# Nanobody variants against a PepSY domain-containing protein

The target is a PepSY domain-containing protein from Hyphomicrobiales.

Target sequence: MIRSITASAIFASTALFAGAAFADGRPPTAEETTAVTAALTKAGFSKWGKVEFEDGKWEVDDAIGADGKKYDVDLSATDMSVIKQKIDND

Starting nanobody, numbered sequentially along the chain: EVQLVESGGGLVQPGGSLRLSCAASGFDLLLFIMSWVRQAPGKGLEWIGRIGVAGTAIYNPSLQSLVTISRDNSKNTLYLQMNSLRAEDTATYYCARLNFATRELDYWGQGTTVTVSS

Predicted starting complex, target first:
């Protein structure tokens, strides 16, 4: 059963000083960084570079997989699953 | 399928304590911010608190002396410990998962009812 309630309305919200609303990536907050770190570690990545939120996703650069190769990785910000994993040739 | 199932409610005397459970399935509880919310009969929803991915809880200031949120990752279960219960704590208690994309609670359990009465 699903009910929608704005959880940020009363107490846990912080005013983000993000400036203009737009479609480019933003950096994660400290709490979001912890969640992304846990999800990437569980998925087998040992380190990574820049993380940005864009279009309902965490876009992760230069993630080092268990095979030692470098990937660009997208995580769903809804369920924190890996939704794209592509070898990074840059 | 994402499911949250609350349990542990029931009748308790004033001054008593109760621990509620929220069993999660279909996702790893440790990857999410989770909240407890309650609704007293005839009233609106009241946020109790949340526990972050690192395990740090933040509480509604009016309730922080009465409640403790914790979790057990090995059982994929969230807990709400309530102490020194009073009649005004009578409510249905829900656990809910935060959607990082929308910053809203998107999955809720069916709730467990706590009645504080002599």
């Amino acid at each position: 059963m699903i009910r929608s309630i704005t959880a940020s309305a009363i107490f846990a919200s912080t005013a983000l000083f993000a400036g203009a609303a737009f479609a480019d990536g933003r950096p994660p907050t400290a709490e979001e960084t912890t969640a992304v770190t846990a999800a990437l570690t569980k998925a087998g990545f040992s380190k990574w570079g820049k993380v940005e939120f864009e279009d309902g996703k965490w876009e992760v650069d230069d993630a080092i997989g268990a095979d030692g190769k470098k990937y660009d990785v997208d995580l769903s910000a809804t369920d924190m699953s890996v939704i794209k994993q592509k070898i990074d040739n840059d | 399928e994402v499911q949250l199932v609350e349990s542990g409610g029931g009748l308790v005397q004033p001054g008593g304590s109760l621990r509620l459970s929220c069993a999660a399935s279909g996702f790893d509880l440790l990857l999410f911010i989770m909240s407890w919310v309650r609704q007293a009969p005839g009233k609106g929803l009241e946020w109790i608190g949340r526990i972050g991915v690192a395990g740090t809880a933040i509480y509604n200031p009016s309730l922080q002396s009465l409640v403790t949120i914790s979790r057990d990752n090995s059982k994929n279960t969230l807990y709400l410990q309530m102490n020194s219960l009073r009649a005004e704590d009578t409510a249905t208690y829900y656990c809910a998962r935060l959607n990082f994309a929308t910053r809203e609670l998107d999955y809720w359990g069916q709730g467990t009812t706590v009645t504080v009465s002599s």

All structures and outcomes here come from computational prediction and scoring of the interface, and none is confirmed by experiment.

## F100R and D106G

What happens when the binder's CDR3 loop takes F100R and D106G?

The design ranks lower than the start, which remains the template, the best design so far. F100 lies against target E32, A35, A77 and M80, while D106 only grazes the target. The variant cannot be placed reliably. Arginine may suit that largely nonpolar patch poorly, but the two replacements are not separated.

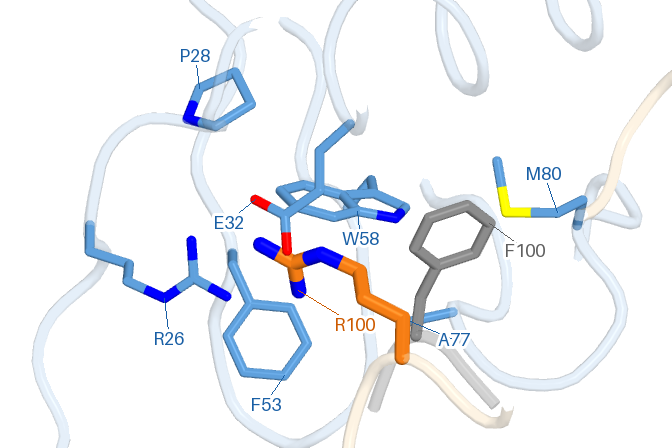
F100R overlaid on the earlier pose near target E32, A77 and M80, with the old side chain gray, the new one orange and target residues blue. These views use one predicted model apiece and draw its polar contacts as dashes; the description keeps to bonds found in a majority of the models.

## I58Y and F100Y

How do two tyrosines fare, I58Y in CDR2 and F100Y in CDR3?

They come out far ahead in the prediction, and both enter the template. Y100 keeps the contacts with target A35, A77 and M80 and the backbone hydrogen bond to A77, but leaves E32. Y58 brushes target E31, where I58 has no stable partner. These small changes neither explain so large a gain nor show which replacement supplies it.

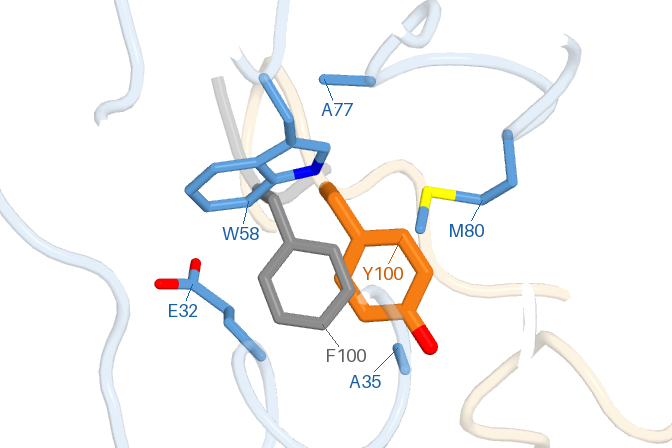
F100Y beside target E32, A35, A77 and M80.

## F32L and V53T

What follows from F32L in CDR1 together with V53T in CDR2?

The design is far inferior by the score. L32 still meets target D79 and M80, and T53 trades packing against target T34 for a hydrogen bond to the A35 backbone. However, the binder shifts, and CDR3 loses its links from R97 and N99 to target T78. Either replacement could be responsible on this evidence.

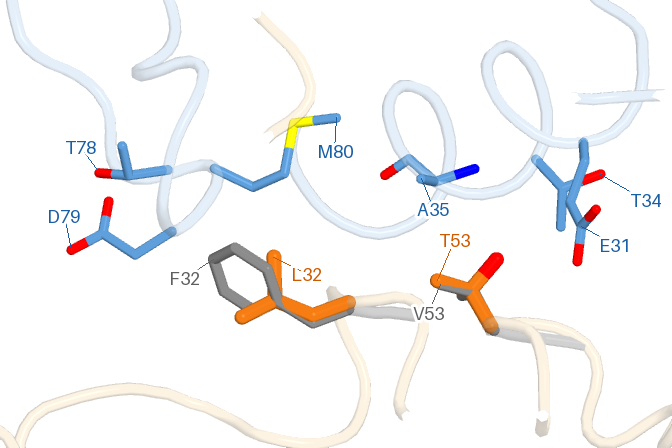
F32L and V53T near target T34, A35, D79 and M80, with the old binder overlaid on the new pose.

## L30E

How does a negative charge in CDR1, L30E, affect the complex?

It is predicted to stabilize it, and E30 joins the template. Leucine only skims target A38, whereas glutamate forms a salt bridge with target K42. The gain plausibly comes from giving an underused position an oppositely charged partner.

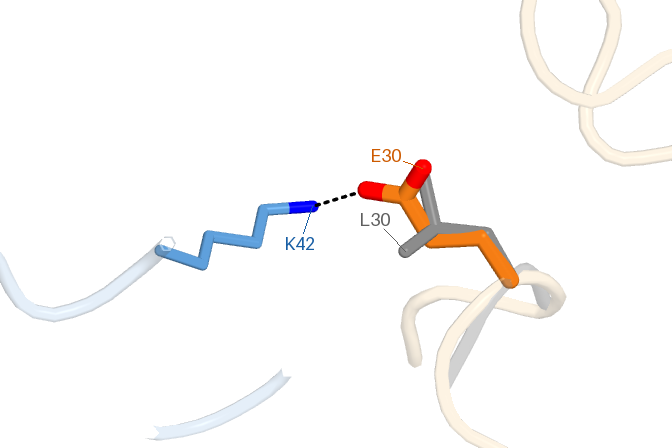
L30E and target K42, with the old binder overlaid on the new pose.

## F32A

What does trimming a CDR1 ring to a methyl group, F32A, do?

The design ranks far lower. F32 rests on target D79 and M80, which alanine does not reach. Binder L31 picks up M80, but R97 loses its hydrogen bond to the target T78 backbone and A101 its packing against A77. The ring appears to help seat CDR3 as well as covering its own patch.

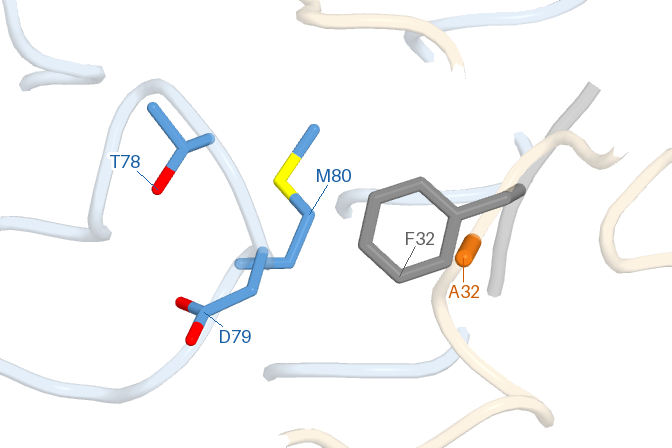
F32A beside target T78, D79 and M80.

## F32A and A57T

Does the answer change when A57T in CDR2 accompanies F32A?

No, this design also falls far behind the template in the prediction. Binder A57 has no lasting target contact, and the variant has no dependable placement. Losing F32 is probably explanation enough.

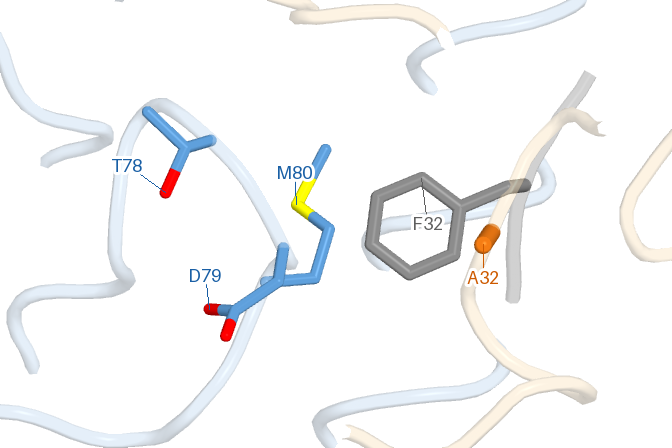
F32A in the paired design, with target T78, D79 and M80.

## V53T

How does V53T fare alone?

It ranks about level, so the template keeps valine. Valine packs against target T34 and A35; the similarly sized threonine keeps the A35 contact and hydrogen-bonds to both. Those bonds may just repay the cost of removing water from its hydroxyl. This points to F32L as the likely liability in the earlier pair.

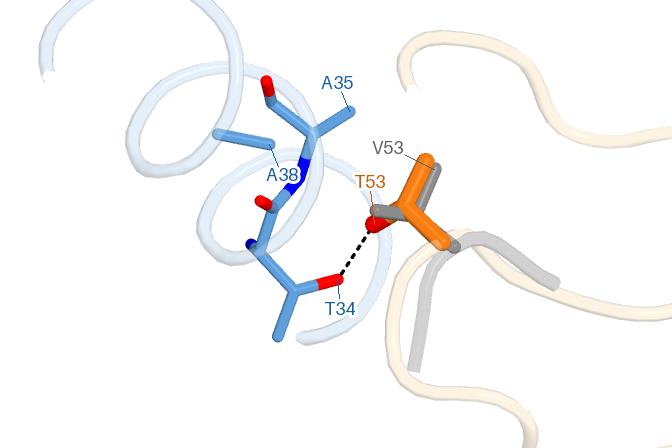
V53T beside target T34, A35 and A38.

## A101M

What comes of a longer side chain in CDR3, A101M?

The design is predicted to bind far worse. A101 sits against target A77, close enough for their backbones to hydrogen-bond. With methionine, no trustworthy arrangement emerges, perhaps because so close an approach leaves little room.

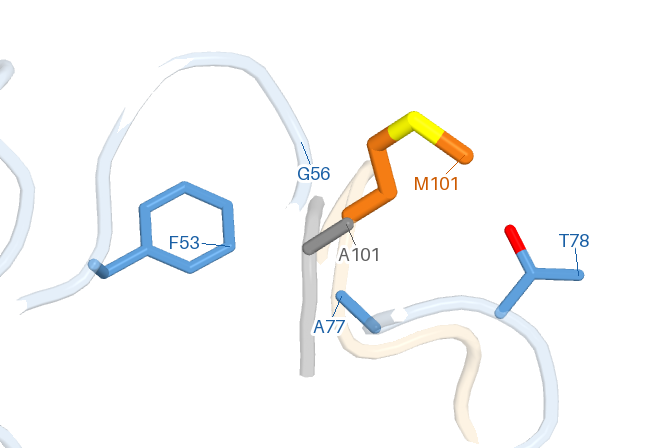
A101M among target F53, G56, A77 and T78.

## N99H

How does the same loop respond to N99H?

The replacement is predicted to destabilize the complex greatly. N99 lies against target T78, and the histidine variant cannot be positioned with confidence. Both side chains are polar, so the ring's size or geometry may be the obstacle.

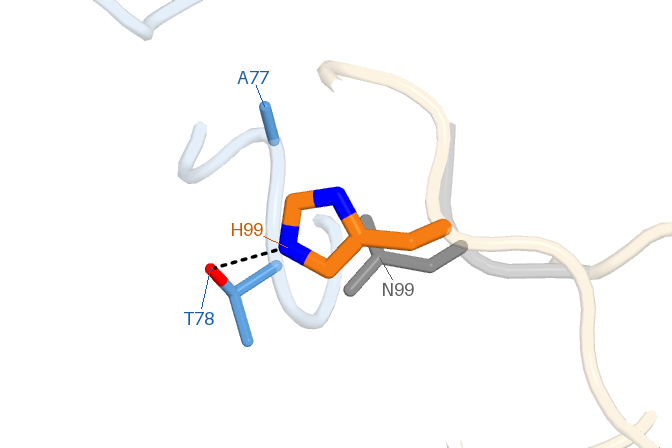
N99H beside target A77 and T78.

## E30W and V53F

What do the aromatic replacements E30W in CDR1 and V53F in CDR2 bring?

The design ranks far lower, and its binding geometry is uncertain. Tryptophan cannot reproduce the salt bridge to target K42, and phenylalanine may crowd the target helix at T34 and A35. Their shares of the loss are unknown.

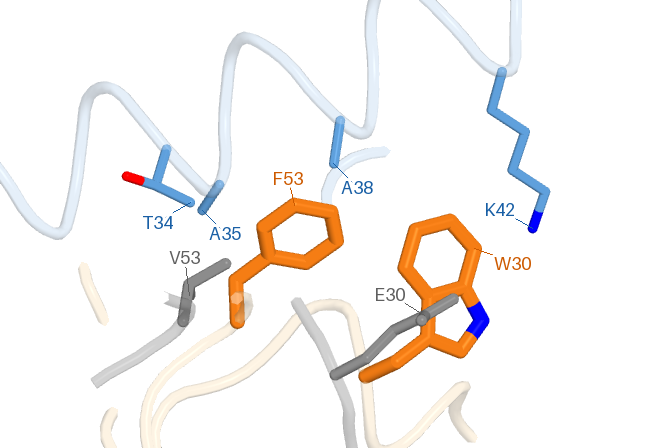
V53F and E30W near target T34, A35, A38 and K42.

## L98V

Does shortening a CDR3 side chain by L98V matter?

Yes, the design is inferior by the score. Leucine touches target F11 and F17, while valine reaches only F17. The binder moves, and its framework W47 loses target I10. Leucine's extra reach seems to help span the two rings.

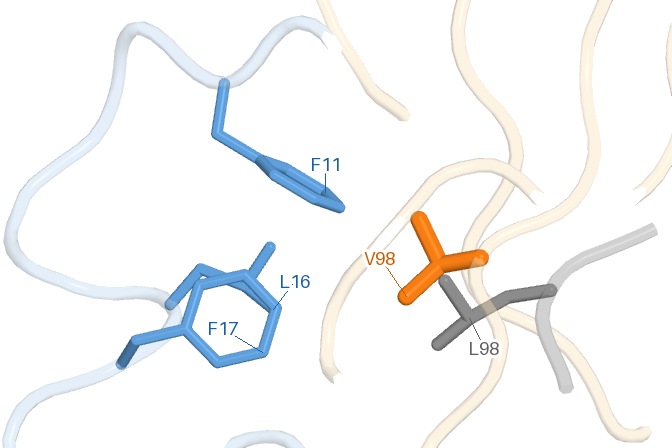
L98V among target F11, L16 and F17.

## Y58W

What is the effect of a larger ring in CDR2, Y58W?

The prediction is essentially a tie, and Y58 stays. Tyrosine has no persistent target contact in this template. Tryptophan reaches target E31, but laying a ring against a charged side chain apparently adds little.

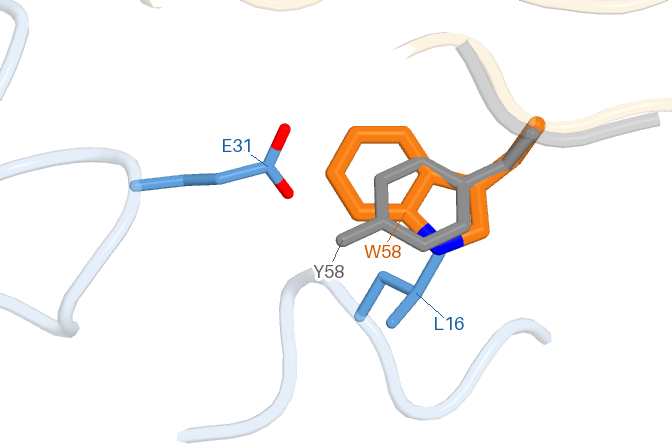
Y58W near target L16 and E31.

## E104Y

How does exchanging a CDR3 charge for a ring, E104Y, turn out?

It ranks about the same, and the template keeps E104. Glutamate rests against target T6, whereas tyrosine only grazes A7, suggesting that little depends on this contact.

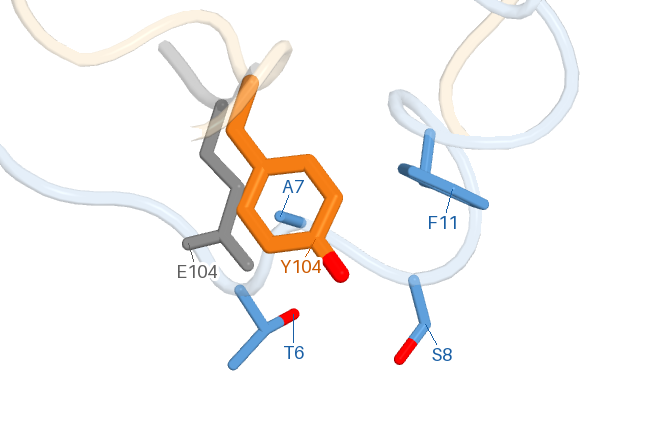
E104Y near target T6, A7, S8 and F11.

## L31F and Y58I

What happens when L31F in CDR1 is paired with the reversion Y58I?

The design comes out far behind in the prediction. L31 fits against target A38 and A39, and phenylalanine adds K42 and M80. Yet the binder shifts: D28 loses its salt bridge to target K42, N99 its contact with T78, and Y100 its backbone bond to A77. Neither residue at binder position 58 holds a steady contact.

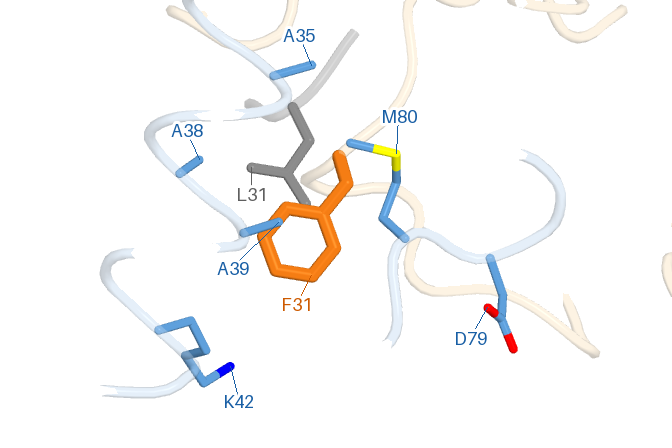
L31F in the paired design, with target A38, A39, K42 and M80.

## L31F

And how does L31F do by itself?

It ranks lower than the template, though less severely than the pair. The ring makes the same added contacts and again displaces the binder, breaking the D28 bridge to target K42 and the N99 contact with T78. Local gains seem to be outweighed by losses elsewhere. The milder drop suggests that Y58 contributes something its contacts do not explain.

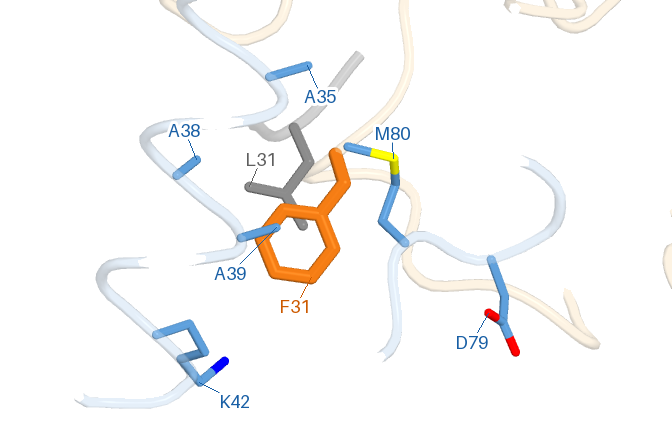
L31F beside target A38, A39, K42 and M80.

## N99S and R103G

What results from two smaller CDR3 residues, N99S and R103G?

The design is predicted to bind far worse. Serine only brushes target T78, where asparagine packs. Glycine gives up arginine's contact with target F17 and salt bridge to E32, and the binder moves. Either loss, or glycine's flexibility, could contribute.

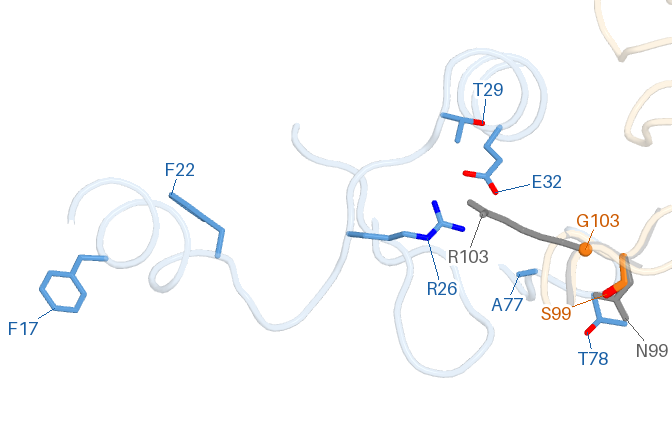
R103G and N99S near target F17, R26, E32 and T78.

## R103Y

Where does the CDR3 replacement R103Y rank?

It ranks higher and becomes the template. Arginine pairs with target E32 but also sits near the positive R26. Tyrosine packs against E32 and hydrogen-bonds to it, probably keeping a useful partner while relieving repulsion. Elsewhere, binder D28 and L31 gain packing against target K42, and L31 against M80, although A101 loses its backbone bond to A77.

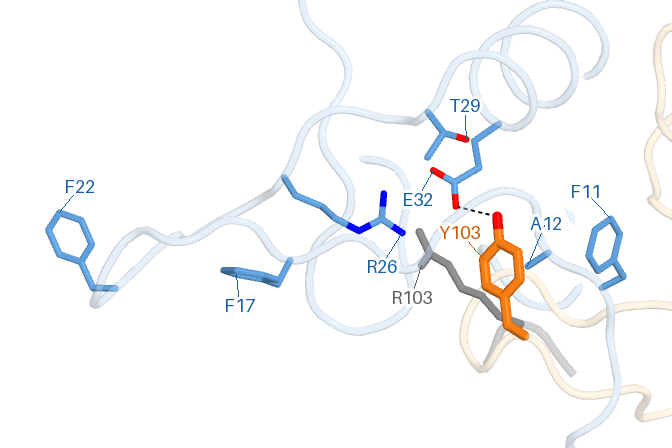
R103Y among target F17, R26 and E32.

## V53Y and N99F

How do V53Y in CDR2 and N99F in CDR3 fare together?

They are far inferior by the score, and the template stands. V53 lies against target T34 and A35, and N99 now hydrogen-bonds to T78, which a phenylalanine side chain cannot do. No reliable complex emerges, so crowding at either site remains an inference.

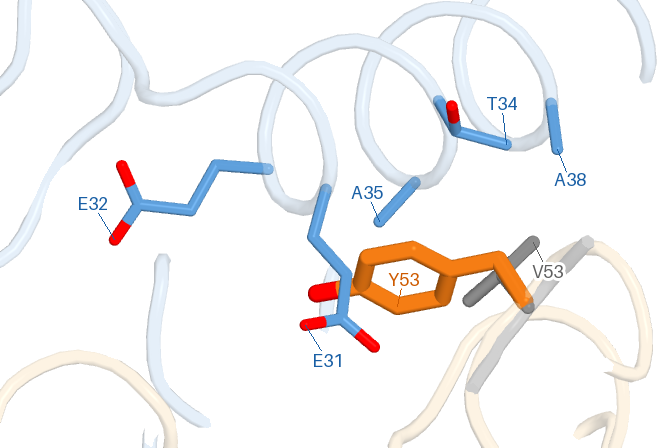
V53Y overlaid on the earlier pose near target E31, T34 and A35.

## L30E, I58Y, F100Y and R103Y together

The best design carries these four replacements, ranks far higher than the start and has a confidently predicted interface.

Final sequence: EVQLVESGGGLVQPGGSLRLSCAASGFDLELFIMSWVRQAPGKGLEWIGRIGVAGTAYYNPSLQSLVTISRDNSKNTLYLQMNSLRAEDTATYYCARLNYATYELDYWGQGTTVTVSS

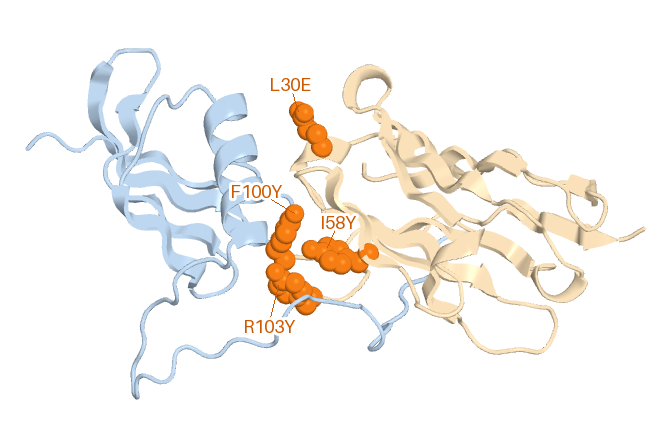
The final complex, with the target pale blue, the binder pale orange and side chains that differ from the start as orange spheres.

In CDR1, the predictions favor acidic residues at 28 and 30 facing target K42, leucine at 31 against A38 and A39, and phenylalanine at 32 over D79 and M80. In CDR2, they favor a compact valine or threonine at 53 and, more tentatively, an aromatic residue at 58.

In CDR3, they favor leucine at 98, asparagine at 99 against target T78, tyrosine at 100 over A35, A77 and M80, alanine at 101 beside A77, and a neutral tyrosine at 103 to engage E32. Binder R50 pairs with target E31, R97 bonds to the T78 backbone, and framework W47 and W108 cover F11 and I5, though these positions are not varied.

The predictions disfavor shrinking binder residues 32 or 98 and enlarging 31, 99 or 101. Rings at 30 or 53, arginine at 100 and glycine at 103 also look risky, but appear only in paired replacements. Overall, they favor side chains that add a complementary contact while leaving CDR3 seated on target A77 and T78.